# Tuning a minibinder against a barstar domain protein

The target is a barstar (barnase inhibitor) domain-containing protein from Pseudomonadota: MLLQTVRPNIVQAIRAFRVDDLLSAAQDLGHHFLYANLSSAQTKQEVLEGIAQAFLFPPHFGKNLDALHDCMTDLVNKSGSQSGFVVVLEQLPDSPRFDREAREQLLDVFRDAADFWGERKIPFRCFYSFQ

The starting design is a 94-residue minibinder: DDAELRRLAAEYAQVAQNYGLFFQRNPELNRVFVELAKVIQGVLMSGDPDVSEADRAAIRRYAEEILRLLEGKESRPARAVKEILNRILRALDQ

Computed backbone of the complex, before any changes:
């Protein structure tokens, strides 16, 4: 099984995995599948807005990394026997307005979320790719 | 009643989240999906047990447009979305 070969609480580049295969694997395990295509985003604010829209965050979302962290650790009504999460951030920008430092700060939020859910014994796997 | 509408809104949000890949691969559909998602999240985060007439009208308009864009589509995501949206429209008619 595709996801069984991936550590349950990790953030990694998507590389050879196909997004459709990740979706199918998440469905087979009953995991929530959170997908954001960020190909039209060029700035940090556009990336945060794109994630918020794709993941259906509340309208009052503050469009900052702390707000993102709060939302990713409060992934809705899921407690007890919830099976897990698969998160895909496709085509993160690589531009002067969203450079390597900004990308790593964003990904650190998802790493912190993976640790948060891991402490609760809930798998949280995040996959990303660049433009 | 509005309790059923709110329950269906929550179900729609979960279906829509799980099939986000489907929406994001179709820009015209995704544009309407984003607008409906904003209304749905506003309804779900409200403490008001009643859904305002403005929100009901917006939900109907966006749901009907999504159904129009999905006319003739029979993939698993398309069927799931059409099914929940038709249930929402029926609840709005109550």

The site takes in the target's strand from His32 to Asn37, a helix carrying Val19 and Asp20, and a stretch from Gln53 to His60 that runs from helix into loop. Another target loop holds Lys78 and Ser79. The binder faces this surface with its first two helices. All structures and outcomes here are computed predictions, not measurements.

## Trial 1: L21W

The binder's Leu21, in helix 1, rests against the target's Val19 and Tyr35. L21W leaves it a far weaker binder by prediction. The variant has no reliable docked position, so the reason is a guess: tryptophan may be too big for the space leucine fills.

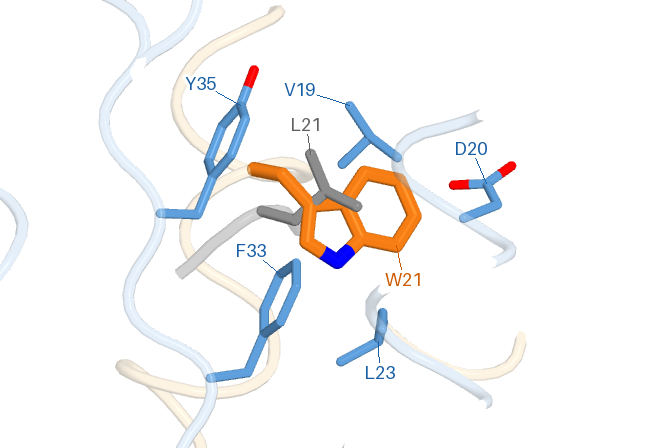
L21W near Val19 and Tyr35, with the old side chain gray, the new one orange and target residues blue. In every panel, a dashed line is a polar contact in that particular model; the text counts only contacts that most of the models share.

## Trial 2: Q17K

Gln17, also in helix 1, touches the target's Leu34 and hydrogen-bonds to its Phe55 backbone. Due to Q17K, the predicted interaction is undermined. No dependable complex emerges. Lysine probably cannot reproduce the amide's bonding geometry, and it brings a charge close to hydrophobic residues.

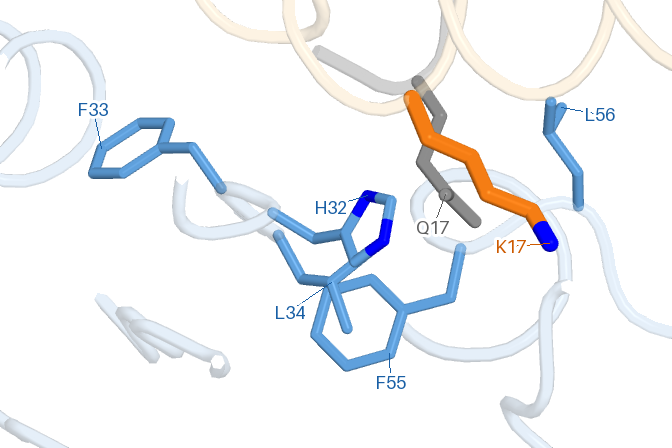
Q17K beside the target's Leu34, Phe55 and Leu56.

## Trial 3: Q24R

In helix 1, Gln24 hydrogen-bonds to the target backbone at Tyr35 and Asn37 and lies against Tyr35 and Ala36. Computationally, the binder carrying Q24R binds very unfavorably compared with the running best, still the starting design. Its placement is uncertain. Arginine's length and charge may be hard to accommodate against this strand.

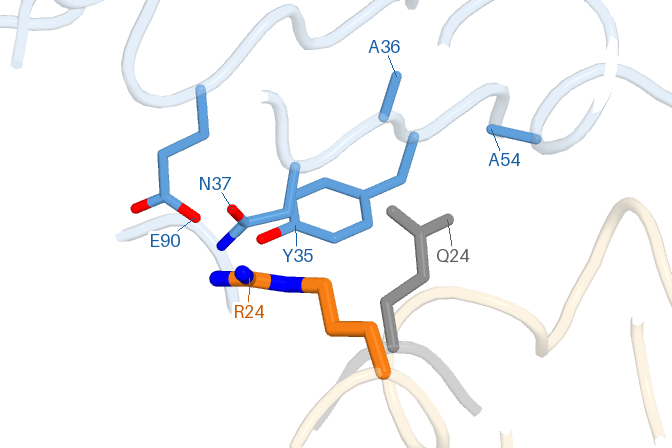
Q24R laid onto the earlier design's pose, near the target's Tyr35, Ala36 and Asn37.

## Trial 4: G42Y

Gly42, in helix 2, only grazes the target's Pro59. G42Y is expected to improve binding, and it joins the running best. Tyrosine makes similarly faint contact, so the contacts don't explain the gain. Replacing a flexible glycine may simply steady the helix.

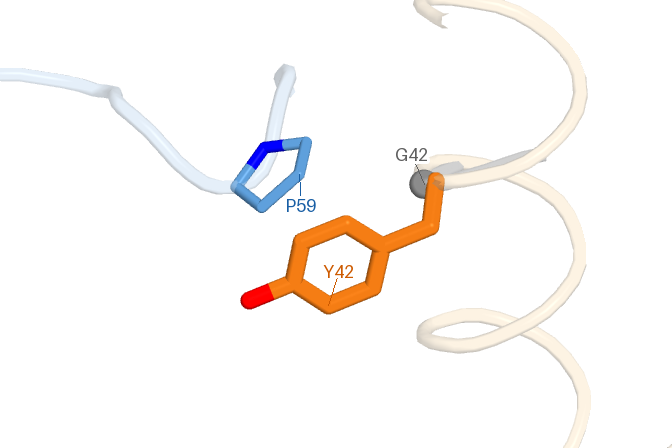
G42Y next to the target's Pro59.

## Trial 5: Q14D

Gln14, in helix 1, hydrogen-bonds to the target's His32. Predicted binding with Q14D improves, and the change is kept. Asp14 leans on the target's Lys78 and hydrogen-bonds to the backbones of Lys78 and Ser79 and to the Ser79 side chain. Elsewhere, binder Met45 loses contact with target Pro58. A short carboxylate plausibly suits a loop offering hydrogen-bond donors and a positive charge.

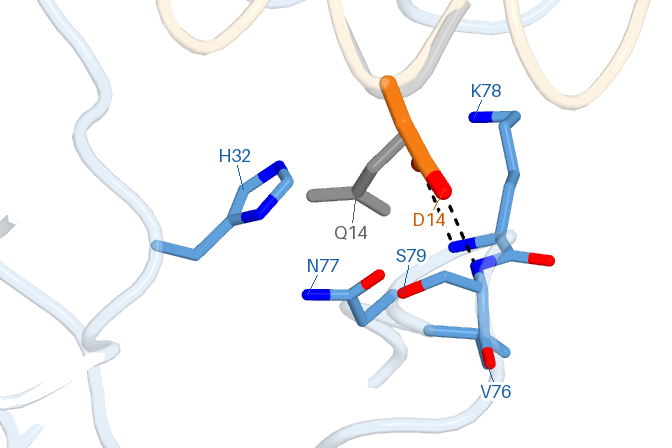
Q14D with the target's His32, Lys78 and Ser79.

## Trial 6: L21F

This change puts an aromatic ring where binder Leu21 meets the target's Val19 and Tyr35. Bearing L21F, the binder is predicted to bind the target much less strongly. It cannot be placed with confidence. Since tryptophan fares similarly, this spot seems to need leucine's size and branched shape as well as its hydrophobicity.

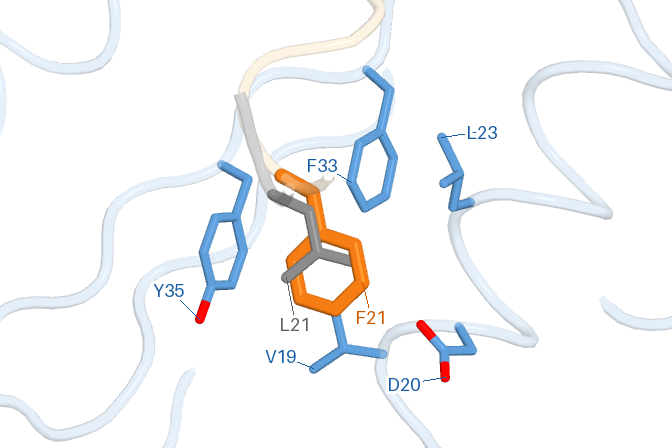
L21F among the target's Val19, Leu23 and Tyr35.

## Trial 7: L36I, Q41H and M45E

All three changes lie in helix 2. Leu36 has no lasting contact with the target, Gln41 hydrogen-bonds to the target's Leu56 backbone, and Met45 rests on target Pro59. Together they leave an about equally good binder by prediction, and none is kept.

His41 retains the backbone bond and lies along the target from Leu56 to Pro59. Glu45 only brushes target Pro58 and His60, and Ile36 stays out of steady contact. The changes could each be neutral or could offset one another.

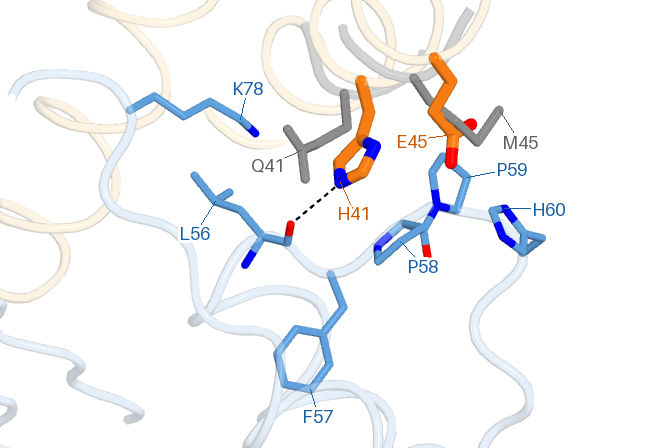
Q41H and M45E along the target's loop from Leu56 to His60.

## Trial 8: G20M

Gly20, in helix 1, makes glancing contact with the target's Tyr35. Due to G20M, the modelled interaction is severely undermined. There is no trustworthy pose to inspect, but glycine may let the helix approach the target more closely than a long side chain permits.

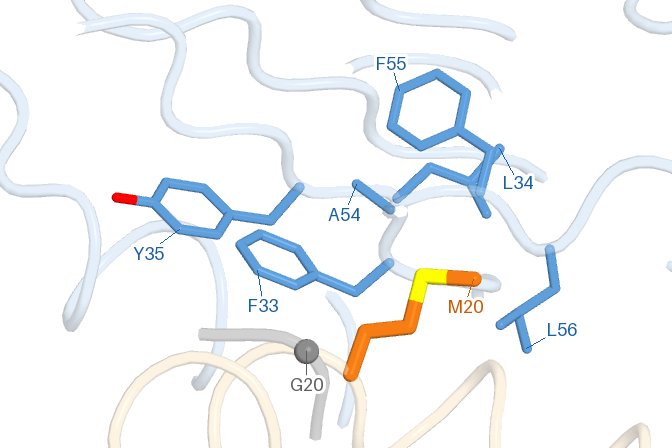
G20M near the target's Leu34, Tyr35 and Ala54.

## Trial 9: N18D

Asn18, in helix 1, hydrogen-bonds to the target's His32 and to its Phe33 backbone. Computationally, the binder carrying N18D binds unfavorably compared with the running best. Asp18 keeps both partners, and binder Met45 gains contact with target Pro58, so the contacts don't account for the loss. One possibility is that a charge costs more to bury here than a neutral amide.

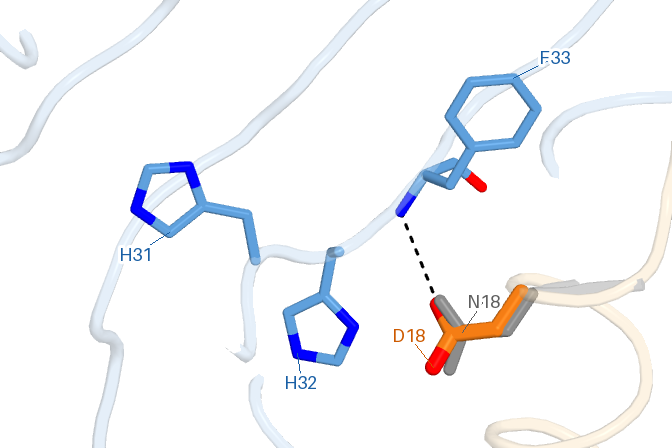
N18D beside the target's His31, His32 and Phe33.

## Trial 10: Q41F

The binder's Gln41 hydrogen-bonds to the backbone of target Leu56. Q41F is expected to weaken binding greatly. The ring sits against the target's Pro58, Pro59 and His60 but cannot make that bond. Binder Asp14 also loses its bond to the target's Ser79 backbone, and binder Met45 leaves target Pro59. Glutamine and histidine both bond to Leu56, which suggests that packing alone is a poor substitute.

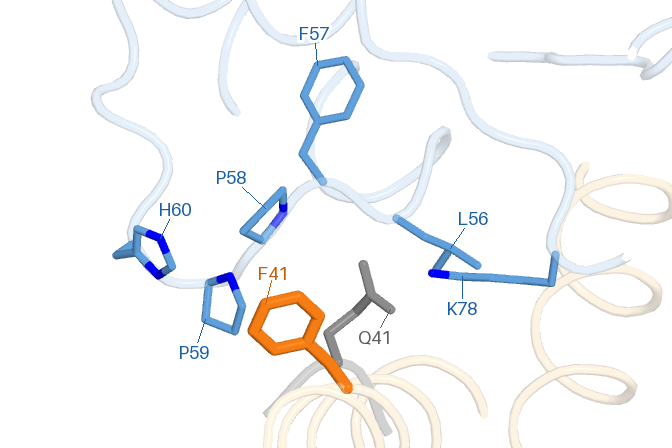
Q41F with the target's Leu56, Pro58, Pro59 and His60.

## Trial 11: Y42A

In the running best, binder Tyr42 now lies against the target's Pro59. Predicted binding with Y42A holds, and the running best keeps tyrosine. Ala42 hardly reaches Pro59, while binder Met45 shifts from that proline to Pro58. The ring appears dispensable, which fits the idea that trial 4's gain comes from removing glycine from a helix.

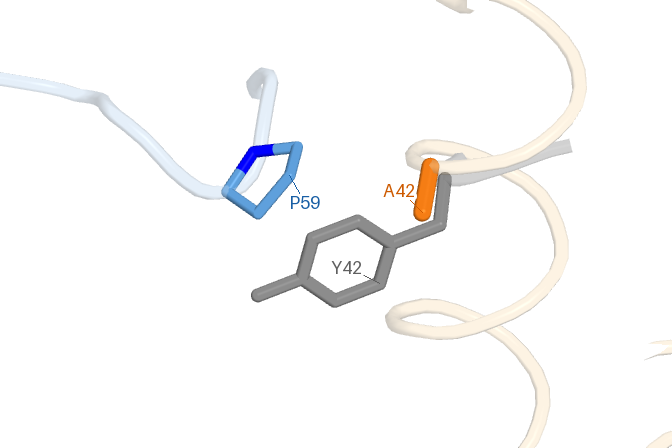
Y42A next to the target's Pro59.

## Trial 12: G20W

Here tryptophan replaces the helix 1 glycine that skims the target's Tyr35. Bearing G20W, the binder is predicted to bind far less strongly. As with methionine, no convincing complex forms, and crowding is the likely cause. The binder seems to have room for a large side chain at position 42 but not at position 20.

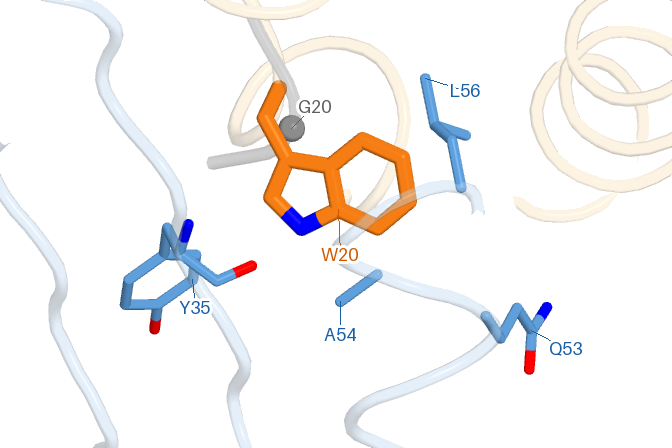
G20W near the target's Tyr35, Ala54 and Leu56.

## Trial 13: F33R

Phe33, in helix 2, sits against the target's Leu56. F33R leaves the design a much stronger binder by prediction, and it becomes the running best.

Arg33 still touches Leu56 and adds a hydrogen bond to the target's Ala54 backbone. Binder Gln24 now contacts that alanine and binder Ala37 reaches Leu56, though binder Asp14 loses its bond to the target's Ser79 backbone. Arginine probably does two jobs: its aliphatic stem preserves the hydrophobic contact, while its tip bonds to an available carbonyl near the end of a target helix.

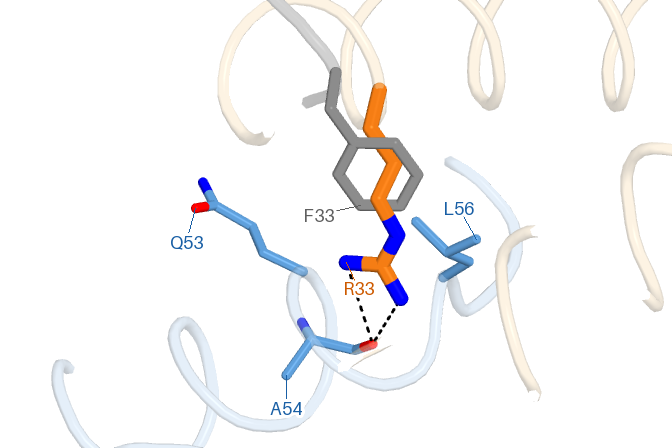
F33R with the target's Gln53, Ala54 and Leu56.

## Trial 14: Q41N

Binder Gln41 now touches the target's Pro59 as well as bonding to its Leu56 backbone. With Q41N, the predicted interaction is essentially undisturbed, so the running best stands. Asn41 bonds to the target backbone at Leu56 and Phe57, and both it and binder Met45 contact target Pro58. The shorter amide apparently does the same job.

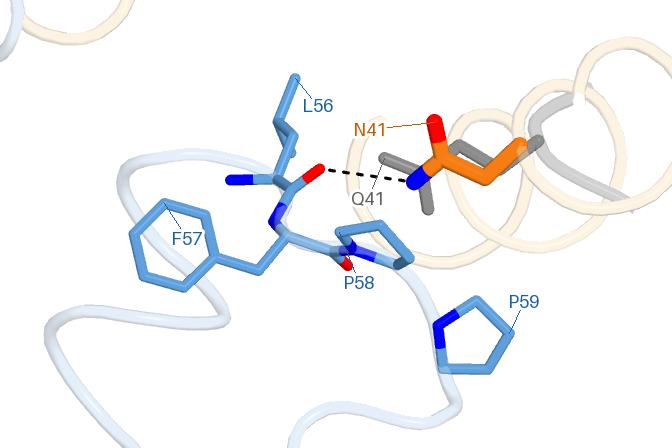
Q41N beside the target's Leu56, Phe57 and Pro58.

## Trial 15: A13L, Q41N and G47P

Ala13, in helix 1, just brushes the target's Leu56. Binder Gln41 bonds to that residue's backbone and touches target Pro59, while Gly47, in a binder loop, has no persistent target contact. Computationally, the binder carrying all three changes binds favorably compared with the running best, and they are carried forward.

Leu13 still only brushes Leu56, and Pro47 makes no steady contact. Asn41 keeps the backbone bond and meets the target's Pro58 and Pro59. The binder's Gln17 and Met45 gain contacts with target Leu56 and Pro58, respectively. Since Q41N alone is about neutral, the gain probably involves A13L, G47P or the combination, perhaps through better seating or a stiffer loop.

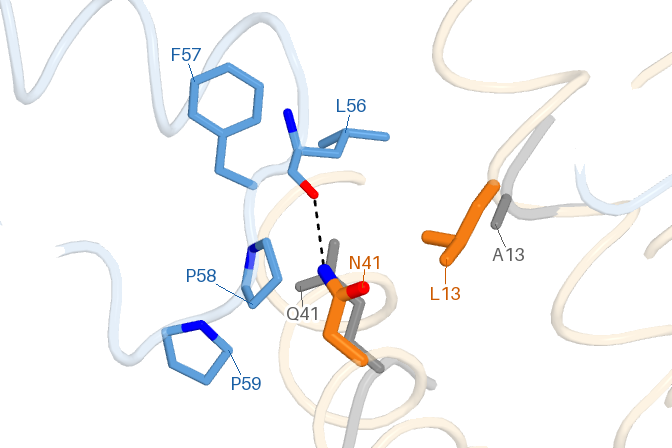
Q41N and A13L near the target's Leu56, Pro58 and Pro59.

## Trial 16: Q24A

Binder Gln24 hydrogen-bonds to the target backbone at Tyr35 and Asn37 and touches Tyr35 and Ala54. Q24A is expected to leave binding about as is, and it is not kept. Ala24 retains only the packing against Tyr35, and binder Leu21 loses a contact with target Leu23. The glutamine's bonds seem to add little net benefit, so arginine's problem in trial 3 is more likely bulk or charge.

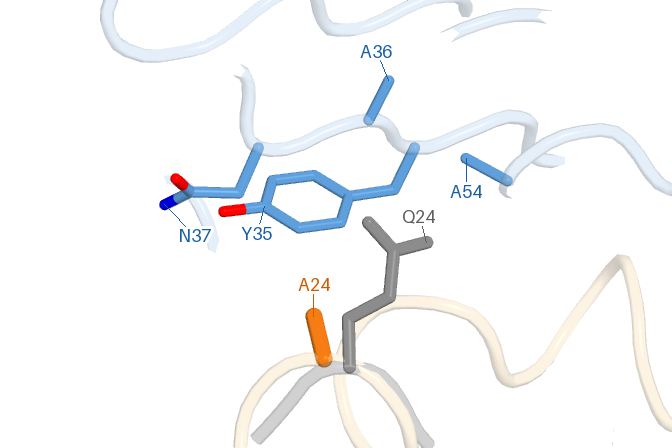
Q24A with the target's Tyr35, Asn37 and Ala54.

## The best design

The overall best comes from trial 15 and is predicted to bind far better than the start. It carries A13L, Q14D, F33R, Q41N, G42Y and G47P.

Its sequence is: DDAELRRLAAEYLDVAQNYGLFFQRNPELNRVRVELAKVINYVLMSPDPDVSEADRAAIRRYAEEILRLLEGKESRPARAVKEILNRILRALDQ

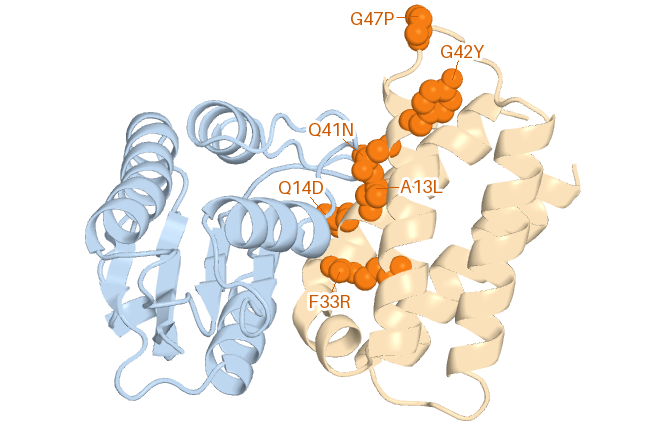
The final complex, with the target pale blue, the binder pale orange and side chains that differ from the start as orange spheres.

## What this target wants

On binder helix 1, the predictions favor aspartate at 14, which ends up bonding to the target's His32 and Ser79. They favor neutral amides at 17 and 18, reaching the target backbone at Phe55 and Phe33, and leucine at 21, against the target's Val19, Leu23 and Tyr35. Binder Arg25 forms a salt bridge with target Asp20, though no trial tests its value.

On helix 2, they favor side chains that both pack and bond to the target backbone: arginine at 33 for Ala54, and asparagine, glutamine or possibly histidine at 41 for Leu56. Tyrosine and alanine serve about equally at 42, as do glutamine and alanine at 24 on helix 1.

The predictions argue against large replacements for the binder's Gly20, aromatic rings at 21, lysine at 17, aspartate at 18, arginine at 24 and phenylalanine at 41. Overall, they favor a close-fitting binder whose polar side chains meet the target's exposed backbone without crowding the surface around its Tyr35.